# Mutating a minibinder against stage III sporulation protein AH

The target, stage III sporulation protein AH from Bacillales: MYKVKVNPKNLIYKQLIDLAFNYCDTFHLVIRKDMGKIRHLKKMLLKIKPSLIELREESEWASTILDDETAYVYYYNTQDATTQDFIKNNVDSLYSWEQPELPEDLSFFKNGEVWLATSSHENECYIFPTNQNEIDNLQNINGLELEKEEE

The starting binder, 75 residues long: MKLIAFRFYKKGKRESPLIAFYTNDEKGGTYFKLKAKDTGEILEAFVDEPLSKEEAKKVLKELARAFAEYLEEKQ

Predicted structure:
């Protein structure tokens, strides 16, 4: 697995999102119930409703386990270019996906397995490439700072 | 095989006191490692069977809760 060392911003962010949409079939965004008003966040997500696979109330998602509470976890497919543009253009960095301004913890899945996981307010991201081609293309993003992590 | 839940939050908390990992290997065991955010203190646990993803998440949640309570008492 690879740890992202510095918040991917601007062109680096957009290139990372393009790889994620290309390799993955699903992403999620999360709305935590205990972080203030959430109506505006749900309203914003209507813009990508055509890509919505399901909404679940869960205590667990890509990066996170909650004790004795749930969050709204929105799962989307990665098939639509308009959705891809929404994810690329609504923020200027990966960790900008953070409440109260935006939904939390943009994360991507490939074949039911986590491919990219964030905890945005902790400024943490891990990437789980599935083959050498994915590793090479991630490393070819100029300015994306990755550290290979041992278990 | 590897689920990494790297943050655990108690109800209403925005900061996680720990990082949690698990691995499941073909040799019939499931290994858990939890690391305290502030001190680097480690909790490790082993189960003598290859737990399913859902079983491992349940165990990890219980370990994370207990470790977080322990860390809270030290403050």

The binder's first strand pairs with the target's backbone along S63 to D67. The loop that follows reaches target R32, M35 and H121, while the binder's first helix offers positive charges to target E60 and D67. The site is largely acidic, with nonpolar surface at I65, Y126 and F128. All structures and binding effects here are computed, not measured.

## 1. Mutant I19→M

Problem: Binder I19, on the second strand, grazes target E124. Does I19→M outperform the incumbent, the best design so far?

Solution: No, they are predicted to bind alike, so the starting design stays. Methionine reaches target Y126, but binder R7 loses its salt bridge to target E122, perhaps offsetting the gain.

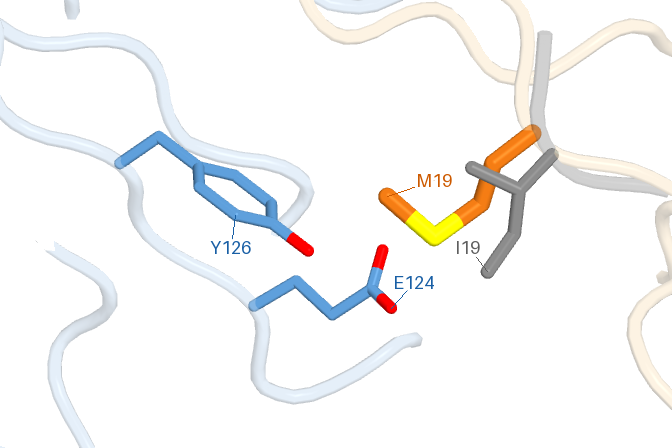
I19→M beside target E124 and Y126, with the old side chain gray, the new one orange and target residues blue. These views use one predicted model apiece and draw its polar contacts as dashes; some don't hold up in repeat predictions, and the text doesn't count them.

## 2. Mutant K53→G

Problem: Binder K53, in the first helix, brushes target G112 and E113. Does K53→G bring about stronger binding?

Solution: No, predicted binding roughly matches the incumbent, which stays. Glycine makes no lasting contact, suggesting that the lysine contributes little in this design.

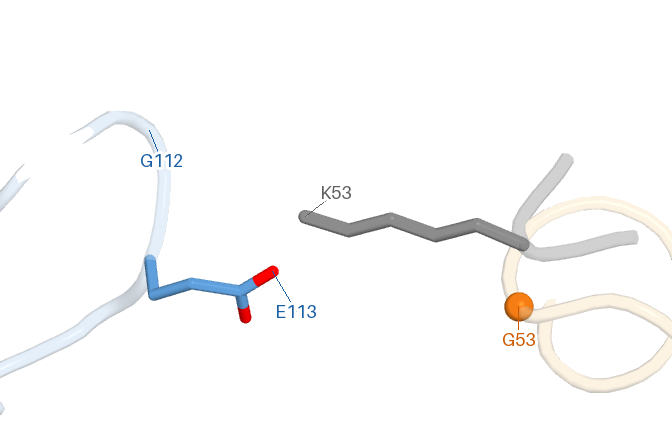
K53→G near target G112 and E113.

## 3. Mutant F6→L, R7→H

Problem: In the binder's first strand, F6 rests against target S63, A117 and Y126, and R7 forms salt bridges with target E122 and E124. How does F6→L with R7→H stack up against the incumbent?

Solution: Roughly level in the prediction, so neither is kept. Leucine lies along target S63 to I65, while histidine preserves the backbone pairing and hydrogen-bonds to target E124. The preserved pairing may explain the tolerance.

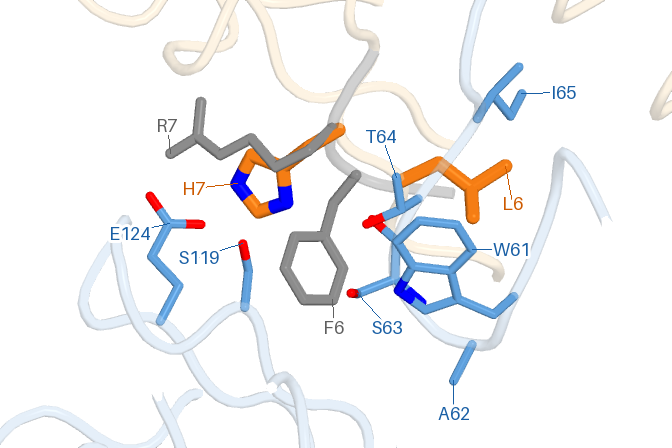
F6→L and R7→H with target W61 to I65, S119 and E124.

## 4. Mutant I4→Y, A5→I

Problem: Earlier in that strand, binder I4 skims target A62, and binder A5 sits against target I65. Should I prioritize I4→Y with A5→I?

Solution: Yes, predicted binding rises greatly, and this mutant becomes the incumbent. Isoleucine nestles against target M1, Y126 and F128, while tyrosine only grazes target E113. Covering the nonpolar patch is a plausible cause, though neither mutation is tested alone.

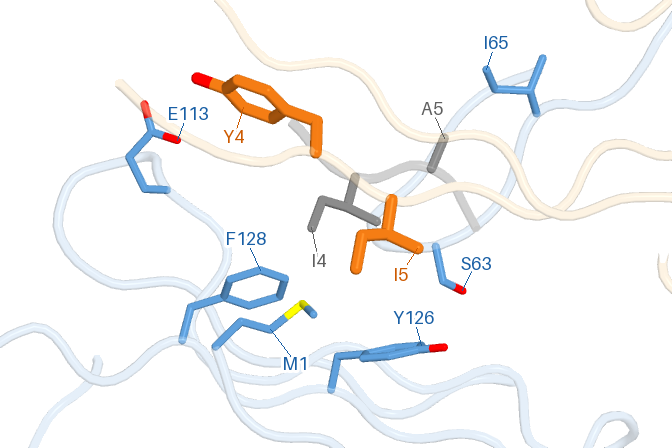
I4→Y and A5→I with target M1, I65, E113, Y126 and F128.

## 5. Mutant R65→N

Problem: Binder R65, in the first helix, forms a salt bridge with target D67. Would you estimate that R65→N improves, impairs or maintains binding?

Solution: It likely impairs binding, by the prediction, and is dropped. Asparagine still hydrogen-bonds to target D67, but a neutral amide is probably a poorer partner for that carboxylate than a positive charge.

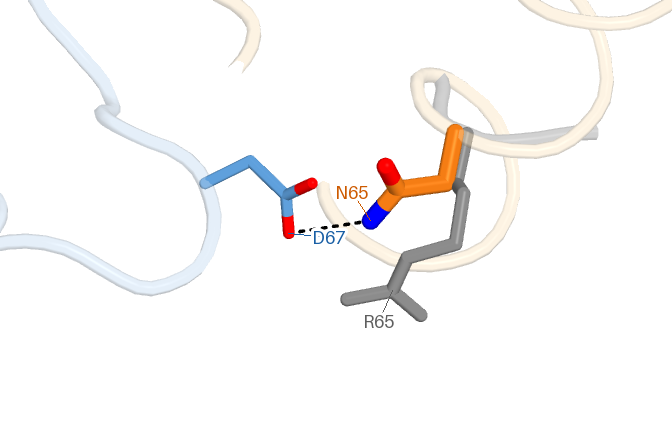
R65→N beside target D67.

## 6. Mutant Y4→S, G12→L

Problem: Binder Y4 lightly touches target E113, and the backbone of binder loop residue G12 hydrogen-bonds to target E69. Y4→S with G12→L: good idea or bad idea?

Solution: Bad idea: predicted binding drops, and the incumbent stays. Serine has no stable contact, leucine keeps the E69 bond, and binder K11 loses its backbone bond to target D67. Either the missing ring or the loss of glycine's flexibility could be responsible.

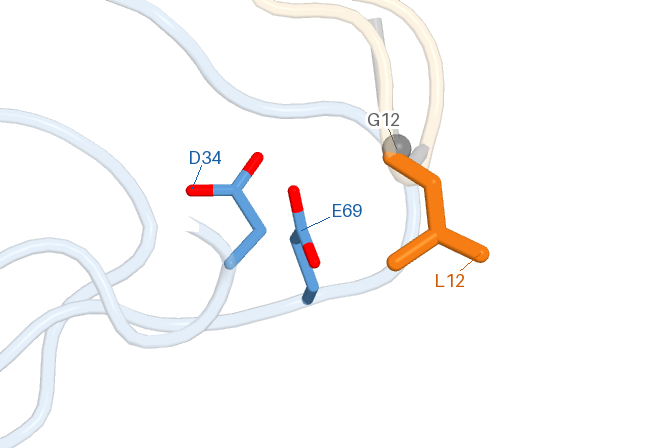
G12→L near target D34 and E69.

## 7. Mutant L3→G

Problem: Binder L3, just before the first strand, leans on target M1 and E151. Does L3→G outperform the incumbent?

Solution: No, it is predicted to underperform and is set aside. Glycine gives up both contacts, and neighboring binder K2 loses its salt bridge to target E113. A nonpolar side chain here probably helps steady the binder's N-terminus.

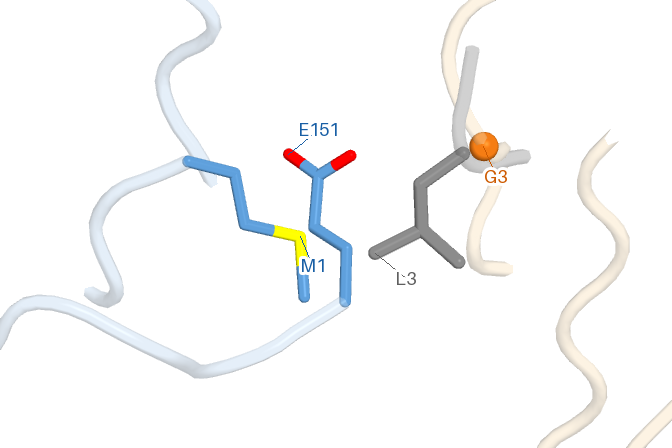
L3→G with target M1 and E151.

## 8. Mutant I5→D

Problem: Binder I5 sits against target M1, Y126 and F128. Does I5→D bring about stronger binding?

Solution: No, modelled binding weakens sharply, and isoleucine stays. Aspartate touches and hydrogen-bonds to target Y126, but loses M1 and F128 and lies near target E124. Lost nonpolar contact and repulsion between the acids probably both count.

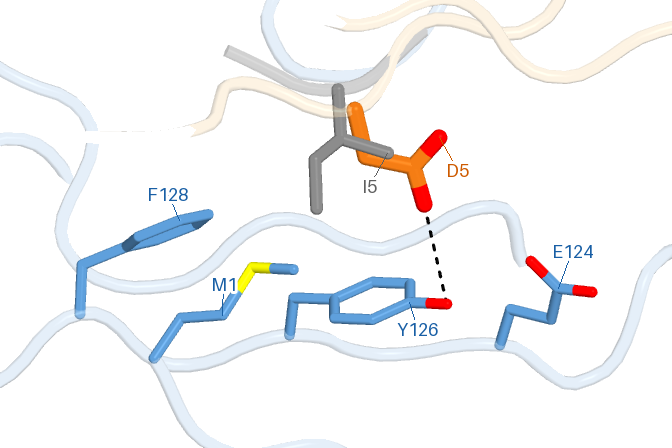
I5→D among target M1, E124, Y126 and F128.

## 9. Mutant F8→I, R14→L

Problem: Binder strand residue F8 lies over target I65 and D67. Binder loop residue R14 contacts target M35 and H121 and forms salt bridges with E98 and E104. How does F8→I with R14→L stack up?

Solution: Far behind the incumbent in predicted binding, so neither is kept. The binder shifts, leaving isoleucine scarcely touching target I65 and D67, and leucine merely brushing target E122. Losing the ring, the charge or both could explain the fall.

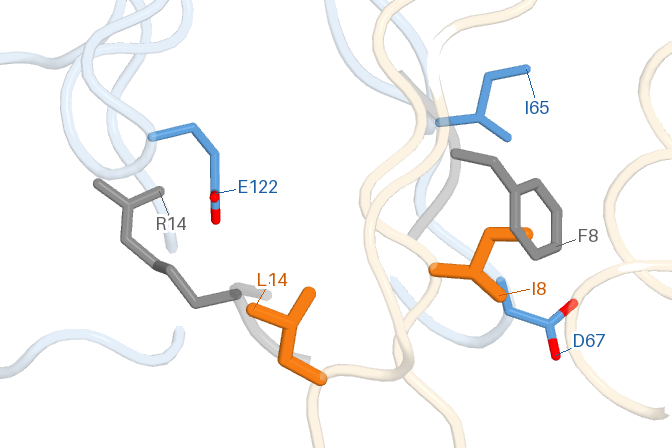
F8→I and R14→L with target I65, D67 and E122, the old binder overlaid on the new pose.

## 10. Mutant K2→R, L3→I

Problem: Near the binder's N-terminus, K2 forms a salt bridge with target E113, and L3 contacts target M1 and E151. Should I prioritize K2→R with L3→I?

Solution: Yes, predicted binding rises, giving a new incumbent. Arginine keeps the salt bridge, hydrogen-bonds to the backbone of target V114 and rests on target F128. Isoleucine retains contact with target M1. Arginine's reach and extra hydrogen-bond donors may help, but the two mutations' effects cannot be separated.

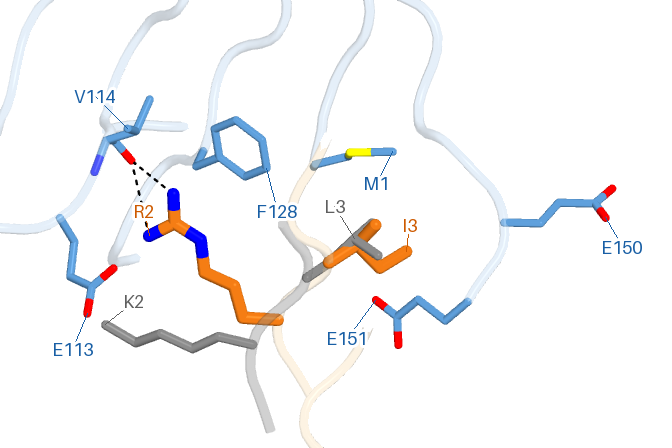
K2→R and L3→I with target M1, E113, V114, F128 and E151.

## 11. Mutant F8→D

Problem: Binder F8 covers target I65 and D67. Would you estimate that F8→D improves, impairs or maintains binding?

Solution: It is predicted to impair binding severely and is dropped. Aspartate finds a salt bridge with target R32, but the binder moves, and its R2 loses the bonds to target E113 and V114. Together with mutant 9, this suggests that the broad ring helps seat the strand.

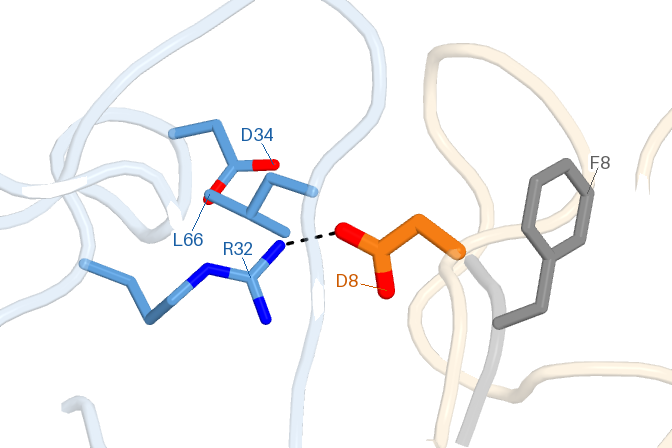
F8→D with target R32, D34 and L66, the old binder overlaid on the new pose.

## 12. Mutant E15→P

Problem: Binder E15, in the loop after the first strand, only grazes target E122. E15→P: good idea or bad idea?

Solution: Bad idea: computed binding drops steeply, and the incumbent stays. Proline makes no lasting contact, the pose changes, and binder I5 leaves target M1. Glutamate's faint contact hardly explains this; proline's constrained backbone may distort the loop.

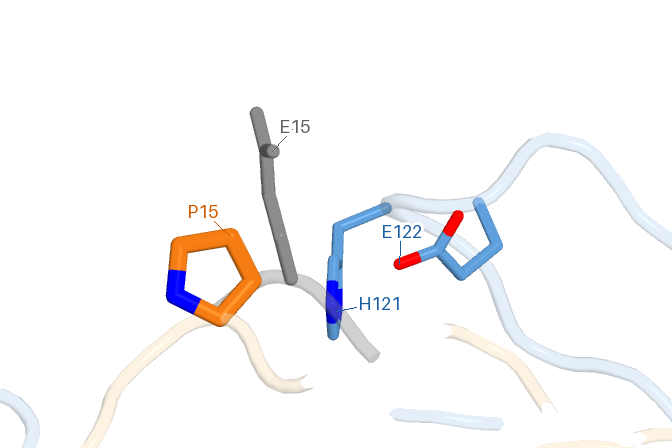
E15→P near target H121 and E122.

## 13. Mutant E15→P, E54→K

Problem: Binder E15 brushes target E122, while binder E54, in the first helix, has no stable target contact. Does E15→P with E54→K outperform the incumbent?

Solution: No, it is predicted to underperform by a wide margin and is discarded. Neither new residue engages the target, and the binder again shifts. Added positive charge apparently cannot make up for the proline.

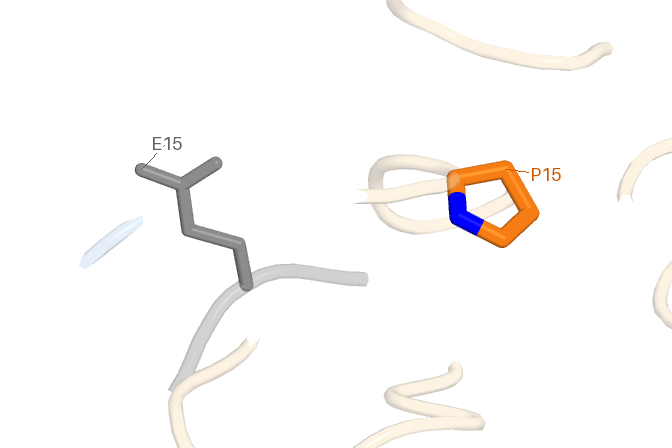
E15→P, with the old binder overlaid on the new pose and no target residue close enough to draw.

## 14. Mutant E15→P, Q75→R

Problem: Binder E15 skims target E122, and the binder's C-terminal Q75 makes no lasting contact. Does E15→P with Q75→R bring about stronger binding?

Solution: No, predicted binding weakens greatly, and the incumbent holds. Neither replacement finds a steady partner, and in the altered pose binder I5 loses target M1 and Y126. The proline is again the likely cause.

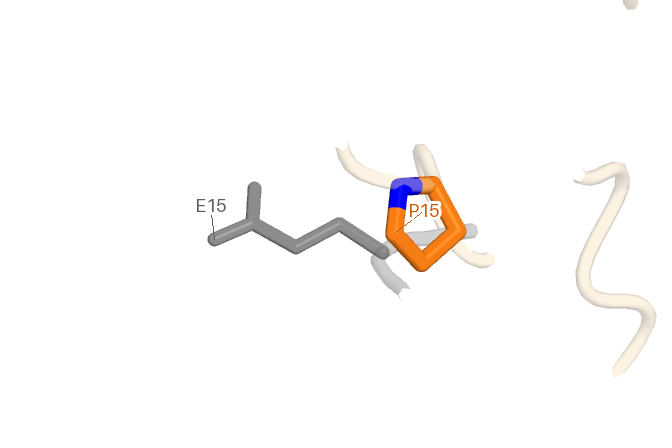
E15→P, with the old binder superimposed on the new pose and no target residue within drawing range.

## 15. Mutant S16→K, R65→H

Problem: The backbone of binder loop residue S16 hydrogen-bonds to target E122, and binder R65 pairs with target D67. How does S16→K with R65→H stack up?

Solution: Far behind the incumbent in the prediction, so both are dropped. Lysine loses the backbone bond, and histidine hardly reaches target D67. The lost salt bridge echoes mutant 5, though the loop mutation may share the blame.

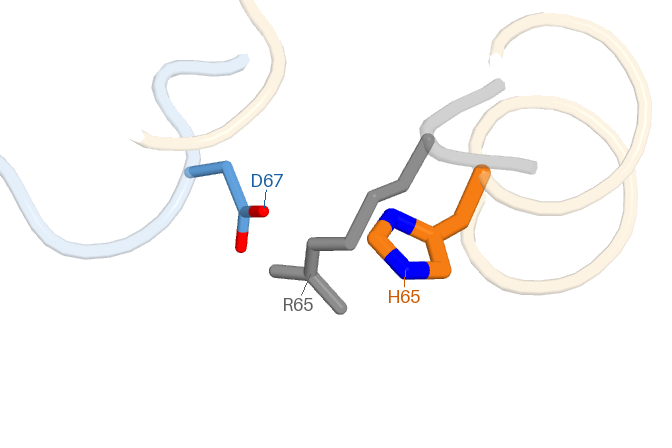
R65→H beside target D67.

## 16. Mutant D48→P

Problem: Binder D48 lies in a loop with no lasting target contact. Should I prioritize D48→P?

Solution: There is no particular reason to: predicted binding is about unchanged, and the incumbent stays. Proline also makes no contact, although some contacts rearrange elsewhere. Unlike position 15, this one seems to tolerate proline, perhaps because it lies outside the binding loop.

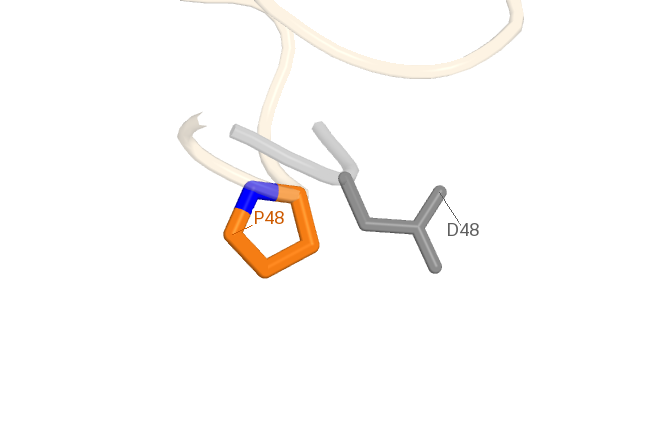
D48→P, with no target residue close enough to draw.

## 17. Mutant K13→W

Problem: Binder loop residue K13 hydrogen-bonds through its backbone to target R32. Would you estimate that K13→W improves, impairs or maintains binding?

Solution: It is predicted to improve binding and becomes the incumbent. Tryptophan keeps the same backbone bond, while binder K61 gains a salt bridge to target D67. The local contacts do not explain the gain, though removing a positive charge near target R32 may help.

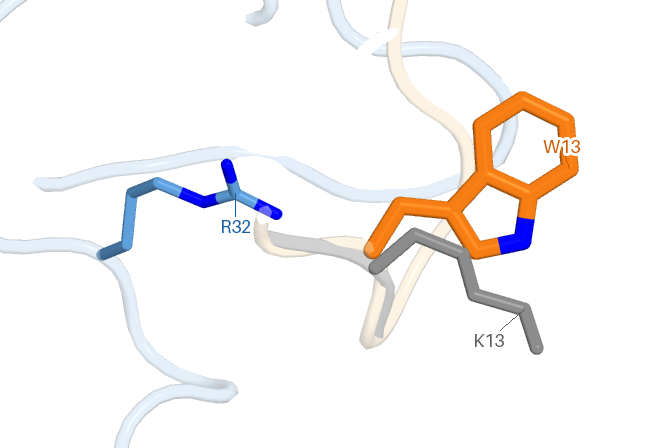
K13→W beside target R32.

## 18. Mutant R7→N, E15→P

Problem: Binder R7 pairs with the backbone of target S63 and I65, rests on target E122 and forms a salt bridge with target E124. Binder E15 grazes target E122. R7→N with E15→P: good idea or bad idea?

Solution: Bad idea: predicted binding falls sharply, and the incumbent stays. Asparagine keeps the pairing and hydrogen-bonds to target S119 but loses the salt bridge; proline still grazes target E122. Since E15→P alone is so costly in mutant 12, the effect of R7→N remains unclear.

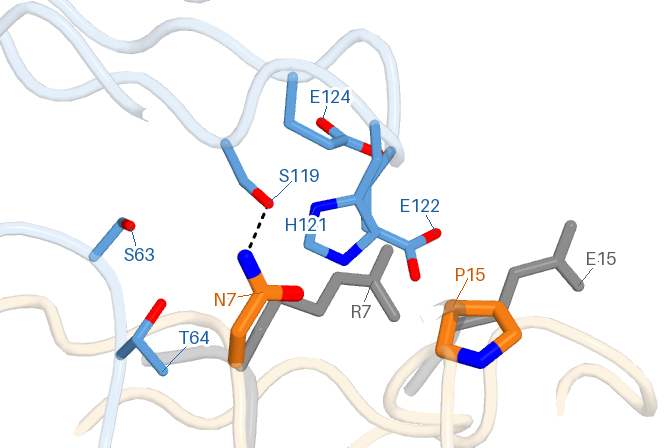
R7→N and E15→P with target S63, S119, E122 and E124.

## What this target wants from a binder

The best design is mutant 17, which carries K2→R, L3→I, I4→Y, A5→I and K13→W. It is predicted to bind far better than the start, and its interface is modelled with confidence.

Its sequence: MRIYIFRFYKKGWRESPLIAFYTNDEKGGTYFKLKAKDTGEILEAFVDEPLSKEEAKKVLKELARAFAEYLEEKQ

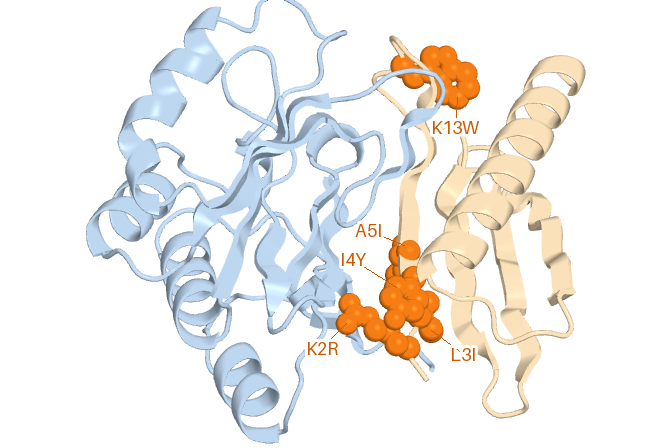
The final complex, with the target pale blue, the binder pale orange and side chains that differ from the start as orange spheres.

The predictions favor a binder strand whose R7 and Y9 pair with the backbone of target S63, I65 and D67. Along it, they favor a branched nonpolar residue at position 5, facing target M1 and Y126, and an aromatic ring at position 8, over target I65 and D67. Leucine or isoleucine suits binder position 3.

Around that strand, the favored designs aim positive side chains at particular acids: binder R2 at target E113, R14 at target E98, and K61 and R65 at target D67. Charge is not preferred everywhere, since tryptophan beats lysine at binder position 13, near target R32.

The predictions argue against aspartate at binder position 5 or 8, glycine at 3, giving up the salt bridge at 65, and proline at 15, where even a residue with little target contact appears to matter to the binding loop.